User: The target is a haloacid dehalogenase-like hydrolase from Rhodohalobacter sp. SW132, and the binder is a 64-residue minibinder.

Target sequence: MVKKKLVVIDLDHTLIGVDSFRFYINKKIKNGSFYALILKWLRRFRFIRLEDFKKYTIRLILEEDPELNNLTGNLTSFLNEPLLNKLKSEFVGDEFELLILSASPDNYVRILGERLQINAKGSHFENDTKTFMHIHGKGKIDYLLHHFPKDTYNYEYAISDSITDEKLLSLFKKSELIEPFKIKDAK

Starting binder: SLKDLSMGTKEAIMLIAIIAALAYYKKTGGKHKKEIVQALNNLYEALEDETEEEAEERRLRKQR

A model of the two together, with the target as the first chain:
Amino acid sequence: MVKKKLVVIDLDHTLIGVDSFRFYINKKIKNGSFYALILKWLRRFRFIRLEDFKKYTIRLILEEDPELNNLTGNLTSFLNEPLLNKLKSEFVGDEFELLILSASPDNYVRILGERLQINAKGSHFENDTKTFMHIHGKGKIDYLLHHFPKDTYNYEYAISDSITDEKLLSLFKKSELIEPFKIKDAK
Amino acid sequence: SLKDLSMGTKEAIMLIAIIAALAYYKKTGGKHKKEIVQALNNLYEALEDETEEEAEERRLRKQR
């Protein structure tokens, strides 16, 4: 039985040139949202949990963009096209499983993955344990070991821009820690 | 530098600025919403020394 080869790709500042969550919040503030500004302030001074900050922000997104088409469409303008093309050309065939793995809310990470034709997972509420799964640092490792166990998958390649993923990267046969990919938002 | 102020001082500055902005917003009948919100955000960013992610990376580098 041949194991599939897992390829893990970070999203923010790796596959896209912005922090997607901050991009949205800043866009709402630019358009005059007191609520978005207050959420940012409450989180900065730790009056709300990170889970609550993400939950309230995604609710705000869904009010205006219930299909998440506008947000995910906007994010494609920040794609790291050279990297995306390289990864798709290097890891070709049914023996490879490409996975975008991001701390950003799964709501839009999943849909962005669909647009790119790459499986994707973001931070989400896990029904089995009734807990918020923050797909960050150790949380990325825990997610992979549970859903992509090593008896079924070979951990072939991983790429990220952040030292918070250093332990995750060390689990892979080959890995890259890159400088943060950034596209300036001139507007 | 504003970024070097204590967390409590930054919190107080931001609270005062929000109260003043809301009072101005009410006095002007709700005019200039976008400009007021952007001014508050500019103050927030002038006070912010690093993001939550940047602070975590700095901490992890020190552990190495």
């Amino acid at each position: 039985m041949v194991k599939k080869k897992l390829v893990v790709i970070d999203l923010d500042h790796t596959l896209i040139g912005v922090d997607s969550f901050r991009f949205y919040i800043n866009k709402k503030i630019k358009n005059g949202s007191f609520y978005a500004l207050i959420l940012k302030w409450l989180r900065r001074f730790r009056f709300i949990r990170l889970e609550d900050f993400k939950k309230y922000t995604i609710r705000l997104i869904l009010e205006e963009d219930p299909e998440l088409n506008n947000l995910t469409g906007n994010l494609t303008s920040f794609l790291n096209e050279p990297l995306l093309n390289k990864l798709k050309s290097e890891f070709v065939g049914d023996e490879f499983e490409l996975l975008i793995l991001s701390a950003s809310p799964d709501n839009y990470v999943r849909i962005l993955g669909e647009r790119l034709q790459i499986n994707a997972k973001g931070s989400h509420f896990e029904n089995d344990t009734k807990t918020f799964m923050h797909i960050h640092g150790k949380g990325k490792i825990d997610y992979l070991l549970h859903h992509f166990p090593k008896d079924t998958y070979n951990y072939e390649y991983a790429i990220s821009d952040s030292i918070t993923d250093e332990k995750l990267l060390s689990l892979f046969k080959k890995s890259e820690l890159i400088e943060p990919f950034k596209i300036k938002d001139a507007k | 530098s504003l970024k070097d102020l204590s967390m409590g001082t930054k919190e107080a500055i931001m609270l005062i600025a929000i109260i003043a902005a809301l009072a101005y917003y009410k006095k002007t009948g709700g005019k200039h919403k976008k400009e007021i919100v952007q001014a508050l955000n500019n103050l927030y960013e002038a006070l912010e020394d690093e993001t939550e992610e940047e602070a975590e990376e700095r901490r992890l580098r020190k552990q190495r």

How does this design sit on the target?

Advisor: Binder helices 1 and 2 cover a largely hydrophobic helical surface that includes the target's Phe34, Leu37, Trp41 and Phe45. Acidic binder residues, from the end of helix 2 into helix 3, pair with the target's Arg22, Lys40, Arg43 and Arg44. Helix 3 continues over target loop residues His136, Ser162, Ile163 and Thr164. All structures and outcomes here are model predictions, untested by experiment.

User: Each candidate is compared with the parent sequence, the best design so far. Binder Glu45, in helix 2, forms a salt bridge with target Lys40. What is the net effect of p.Glu45Asn on binding?

Advisor: No net effect is predicted, so the parent sequence stands. Asn45 only grazes that lysine, which suggests the salt bridge contributes little.

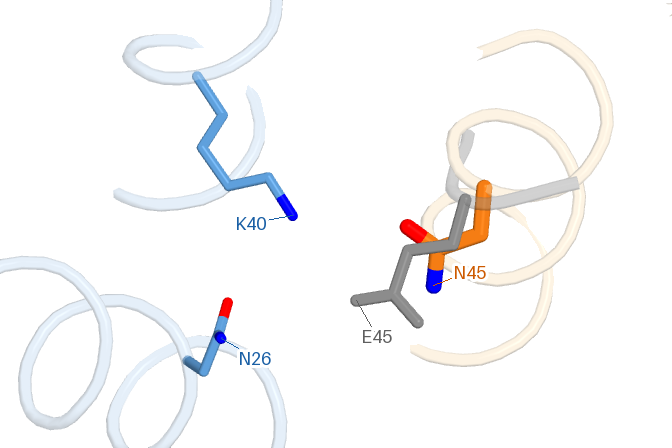
The p.Glu45Asn site with target Asn26 and Lys40, showing the old side chain in gray, the new in orange and target residues in blue. Each close-up shows one of several predicted models, with close polar atoms joined by dashes; the text follows the consensus of the predictions, so the two can differ.

User: Binder Asn41, in helix 2, packs against target Ile29 and Leu37 and hydrogen-bonds to Lys40. Would p.Asn41Gln lose grip?

Advisor: Yes, its predicted grip loosens. Gln41 retains only Ile29, and binder Glu45 loses its salt bridge. The extra methylene probably carries the amide out of position.

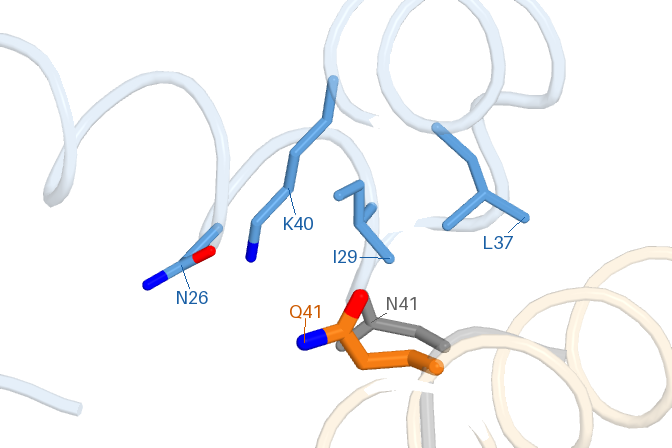
The p.Asn41Gln site with target Asn26, Ile29, Leu37 and Lys40.

User: Binder Leu60, in helix 3, rests on target Ile163 and Thr164. After p.Leu60Gln, how well does it bind?

Advisor: Less well, by the prediction. Gln60 reaches the same residues, but binder Glu56 loses target His136. A polar amide may be a poor partner for isoleucine.

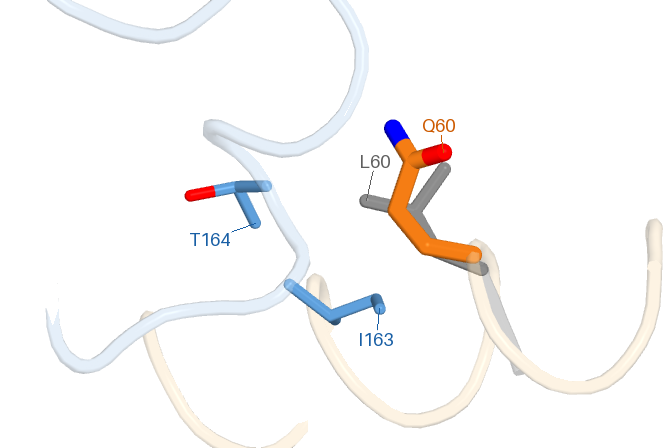
The p.Leu60Gln site with target Ile163 and Thr164.

User: Binder Lys34, in helix 2, lies against target Asn31 and Gly32. Which way, if any, would p.Lys34Ala move binding?

Advisor: Downward, in the model. Ala34 just brushes Gly32, apparently too short to cover the surface that lysine's long chain reaches.

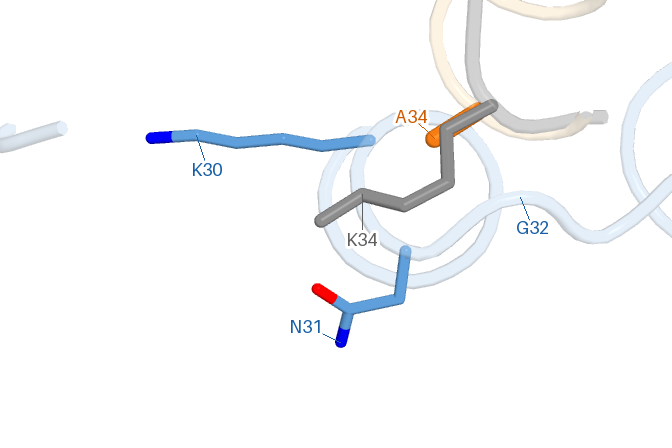
The p.Lys34Ala site with target Lys30, Asn31 and Gly32.

User: Next, p.Gln38His comes with p.Leu60Ala. Binder Gln38, in helix 2, skims target Ile29 and Lys30, while Leu60 has its Ile163 and Thr164 contacts. Would you keep or drop this candidate?

Advisor: Predicted binding doesn't shift either way, so the parent sequence stays. His38 packs against target Lys30 and hydrogen-bonds to its backbone. Ala60 gives up most of its packing, while binder Glu57 gains a hydrogen bond to the target Ile163 backbone. Gains may offset losses, but the two substitutions can't be separated.

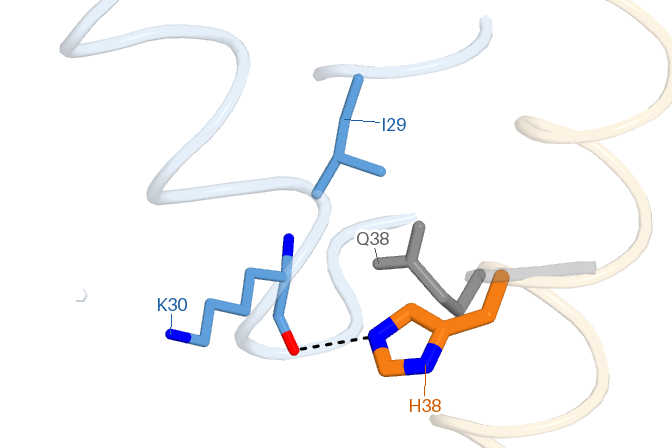
The p.Gln38His site with target Ile29 and Lys30.

User: Binder Glu11, in helix 1, packs against target Phe45. True or false: p.Glu11Ala changes binding very little.

Advisor: False; predicted binding improves, and this becomes the parent sequence. Ala11 still meets Phe45, binder Ile18 gains target Ile38, and binder Glu53 pairs with target Arg22. Removing a charge beside an aromatic ring plausibly lets the helix settle better.

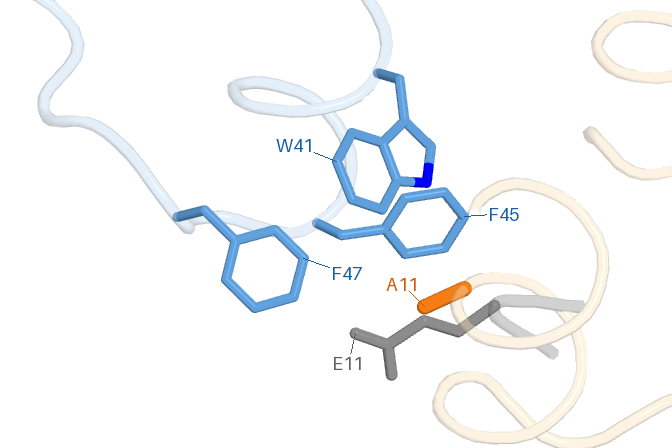
The p.Glu11Ala site with target Trp41, Phe45 and Phe47.

User: With Ala11 now against target Phe45, what is the net effect of p.Ala11Val?

Advisor: A net loss in predicted binding. Val11 touches both target Trp41 and Phe45, but the binder's recent contacts with Ile38 and Arg22 disappear. A branched side chain may prop the helix away, so small size seems to matter here.

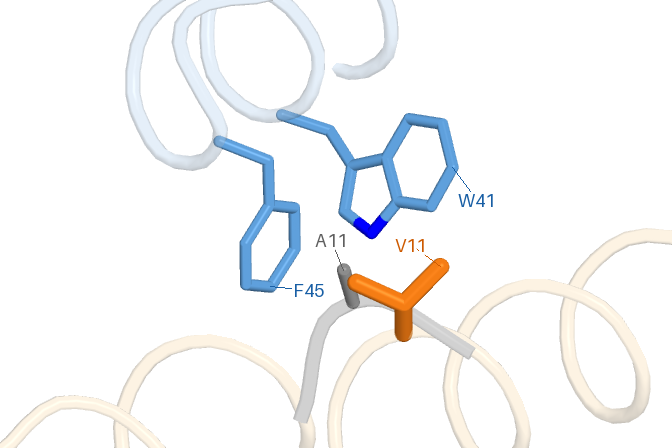
The p.Ala11Val site with target Trp41 and Phe45.

User: Binder Lys10, in helix 1, leans on target Phe45, close to the like charge of Arg44. Would p.Lys10Ile loosen the grip?

Advisor: Yes, it is expected to loosen. Ile10 keeps Phe45 and removes the charge, yet binder Leu15 loses target Trp41. Lysine's slim, flexible chain may fit better, though the contacts don't settle this.

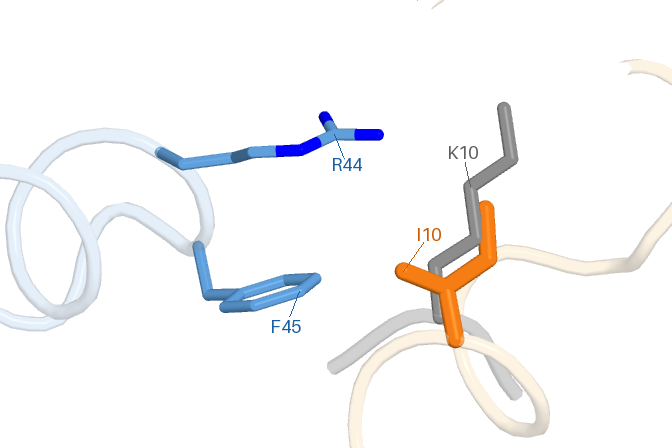
The p.Lys10Ile site with target Arg44 and Phe45.

User: Binder Leu15, in helix 1, packs against target Trp41, and Glu48, in the loop after helix 2, now just grazes target Arg44. After p.Leu15Asn with p.Glu48Val, how well does it bind?

Advisor: Better, the model predicts, and both enter the parent sequence. Asn15 stays on Trp41, while Val48 packs against target Arg44 and Phe45. Binder Ala11 gains target Phe47, and the backbone of binder Glu50 hydrogen-bonds to Arg44. Valine may extend the hydrophobic interface, but neither substitution can be credited alone.

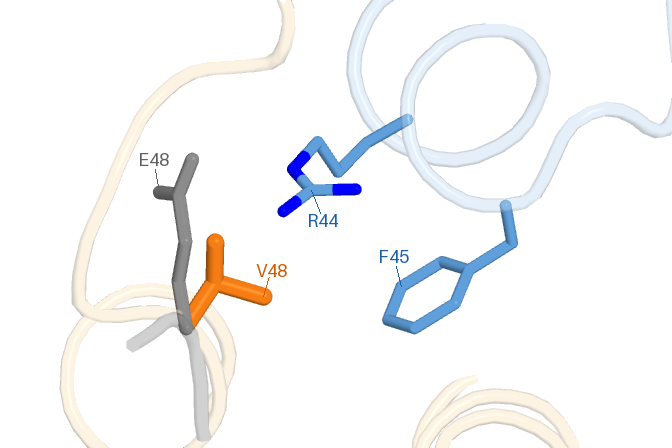
The p.Glu48Val site with target Arg44 and Phe45.

User: In this parent sequence, Asn41 still contacts target Ile29, Leu37 and Lys40. In what direction does p.Asn41Gln move binding now?

Advisor: Predicted binding stays put, and Asn41 remains. Gln41 again keeps only Ile29, and the binder's Glu45 salt bridge breaks. This time binder Ile18 picks up target Leu37, perhaps compensating. A substitution's cost can depend on its background.

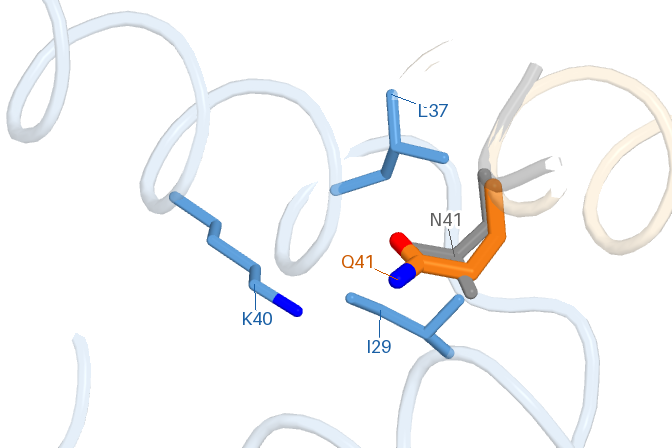
The p.Asn41Gln site with target Ile29, Leu37 and Lys40.

User: Back to binder Leu60, on target Ile163 and Thr164. Would you keep p.Leu60Glu or drop it?

Advisor: Drop it; computed binding suffers. The binder shifts, leaving Glu60 in faint contact with target Arg43 and Arg46, and binder Glu52 loses a salt bridge to Arg46. The hydrophobic spot at Ile163 probably disfavors a charge.

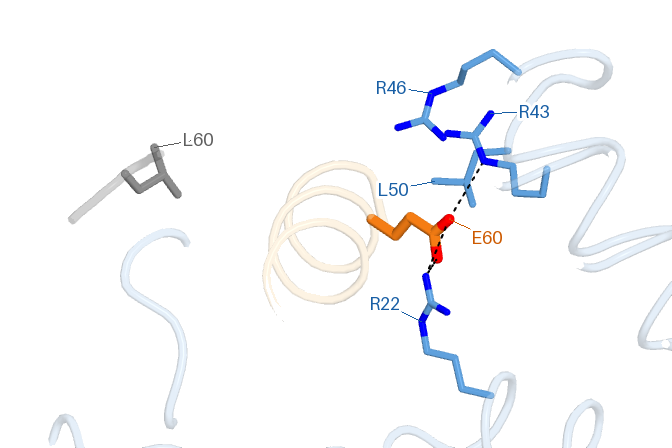
The p.Leu60Glu site with target Arg22, Arg43, Arg46 and Leu50, the old binder overlaid on the new pose.

User: Binder Lys10 touches target Phe45, and the terminal Arg64 packs against target Ile163 and pairs with Glu166. True or false: p.Lys10Arg with p.Arg64Gln makes little difference.

Advisor: False; modelled binding deteriorates. Arg10 leaves Phe45 and hardly reaches target Trp41. Gln64 loses Ile163 and trades the salt bridge for a hydrogen bond. Either change could be responsible.

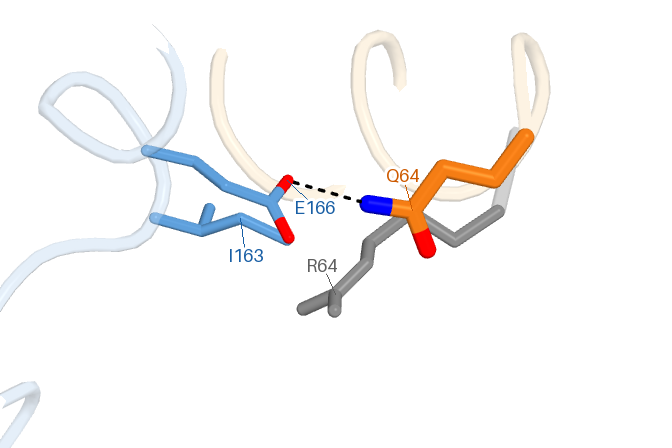
The p.Arg64Gln site with target Ile163 and Glu166.

User: Binder Tyr44, in helix 2, lies along target Lys40 and Arg44. What is the net effect of p.Tyr44Val?

Advisor: None to speak of in the prediction, so tyrosine stays. Val44 packs against target Trp41 and Arg44, and nearby contacts are both gained and lost. The aromatic ring appears dispensable.

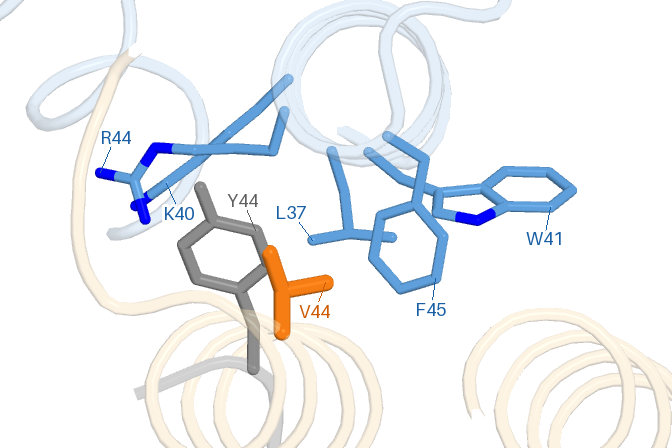
The p.Tyr44Val site with target Leu37, Lys40, Trp41, Arg44 and Phe45.

User: Binder Asn15 sits against target Trp41. Would p.Asn15Gln lose grip?

Advisor: No, its predicted grip tightens, making it the parent sequence. Gln15 maintains that packing, and the backbone of binder Ala11 gains a hydrogen bond to Trp41. The longer side chain may seat the indole ring more favorably against the helix.

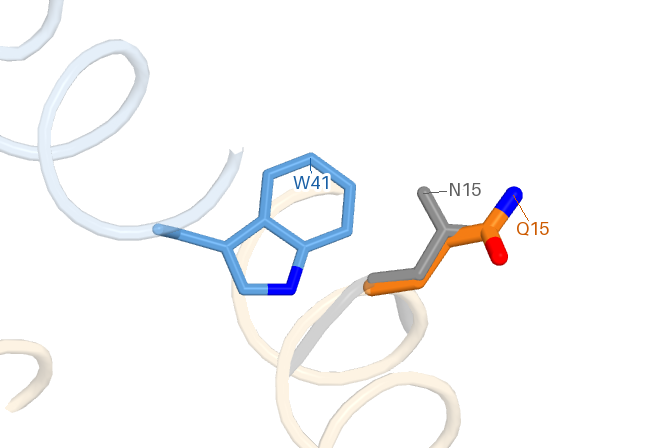
The p.Asn15Gln site with target Trp41.

User: Binder Leu60 still covers target Ile163 and Thr164. How well does it bind after p.Leu60His?

Advisor: Probably less well, the model says. His60 touches both and hydrogen-bonds to the Ile163 backbone, but binder Glu57 loses its own bond to that backbone. As with glutamine and glutamate, a polar side chain seems a poor replacement here.

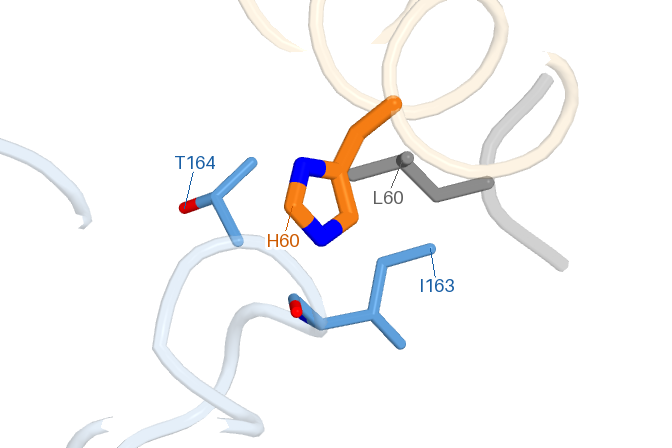
The p.Leu60His site with target Ile163 and Thr164.

User: Binder Glu52, in helix 3, forms salt bridges with target Arg43 and Arg46. Which way would p.Glu52Arg move binding?

Advisor: Sharply downward, as computed. Arg52 finds no stable partner, the binder shifts, and its Glu53 loses target Arg22. Repulsion from the target's arginines is the likely cause.

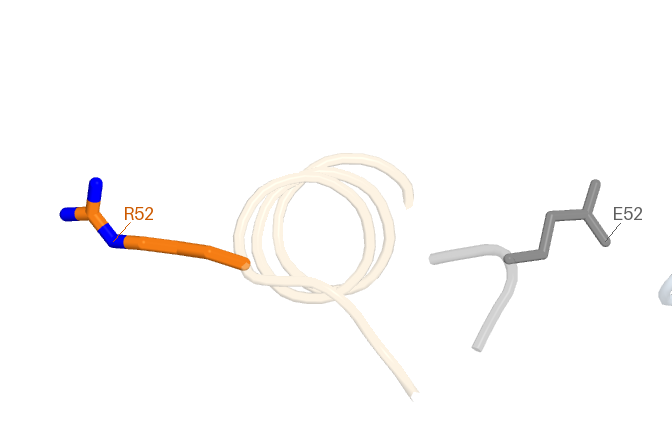
The p.Glu52Arg site, the old binder overlaid on the new pose, with no target residue near enough to draw.

User: Binder Ile36, in helix 2, packs against target Phe34. Keep or drop p.Ile36Trp?

Advisor: Drop it; binding is predicted to suffer. Trp36 makes no lasting target contact, and the hydrogen bond from binder Ala11 to target Trp41 goes. The indole is probably too bulky for the space beside Phe34.

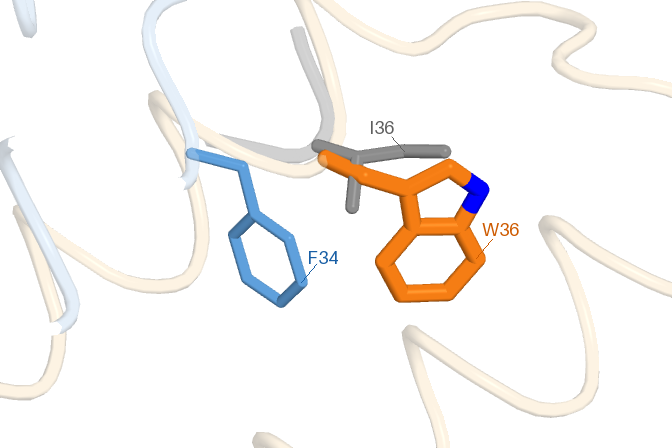
The p.Ile36Trp site with target Phe34.

User: Binder Lys10 still rests on target Phe45. True or false: p.Lys10Trp hardly changes binding.

Advisor: False; predicted binding deteriorates greatly. Trp10 scarcely meets Phe45, binder Val48 loses it, and binder Glu50 loses its backbone bond to target Arg44. The large ring may disrupt packing where helix 1 and the loop converge on Phe45.

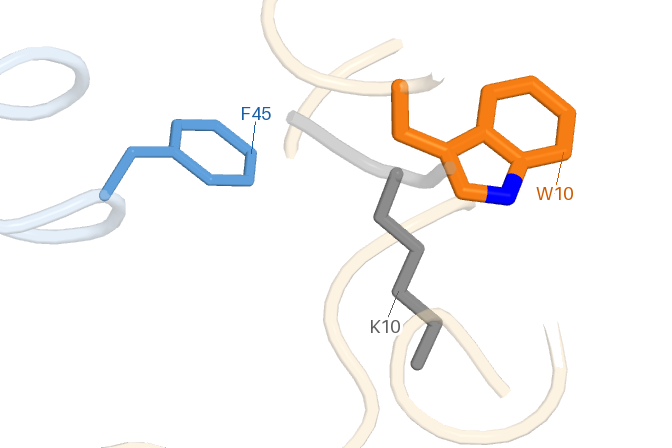
The p.Lys10Trp site with target Phe45.

User: Which design comes out best overall?

Advisor: The one carrying p.Glu11Ala, p.Leu15Gln (reached through asparagine) and p.Glu48Val. It is predicted to bind far better than the starting design, and its interface is modelled with confidence.

Final binder: SLKDLSMGTKAAIMQIAIIAALAYYKKTGGKHKKEIVQALNNLYEALVDETEEEAEERRLRKQR

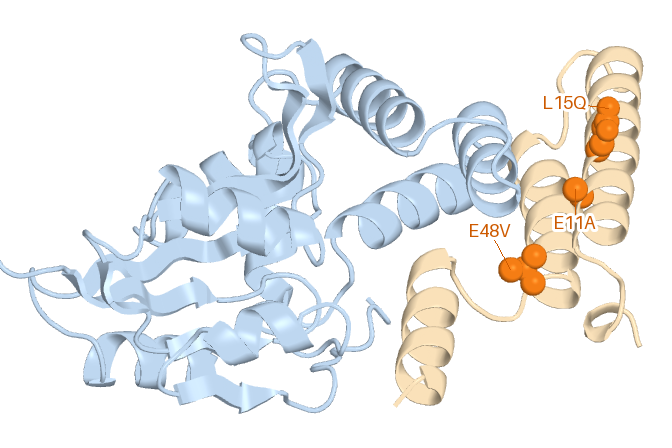
The whole final complex, with the target pale blue, the binder pale orange and side chains that differ from the start as orange spheres.

User: What does this target want from a binder?

Advisor: Around the target's Trp41, Phe45 and Phe47, the predictions favor a close, well-fitted surface. Binder position 11 does best with a small, uncharged alanine, 15 with glutamine, and 10 with its original lysine. Valine at 48 adds packing, although it appears only as part of a paired change.

Near target Phe34, they favor isoleucine at binder position 36 and a long lysine at 34, which reaches target Asn31. Asparagine at 41 matches or beats glutamine. Binder positions 44 and 45 look more tolerant.

In helix 3, they favor an acid at 52, facing target Arg43 and Arg46, and nonpolar leucine at 60, against target Ile163. Binder Glu53, Glu56, Glu57 and Arg64 supply further polar contacts, though their individual worth is unknown.

The predictions argue against a positive charge at 52, polar side chains at 60, branching at 11, and tryptophan at 10 or 36. On this target, fit appears to count for more than added hydrophobic bulk.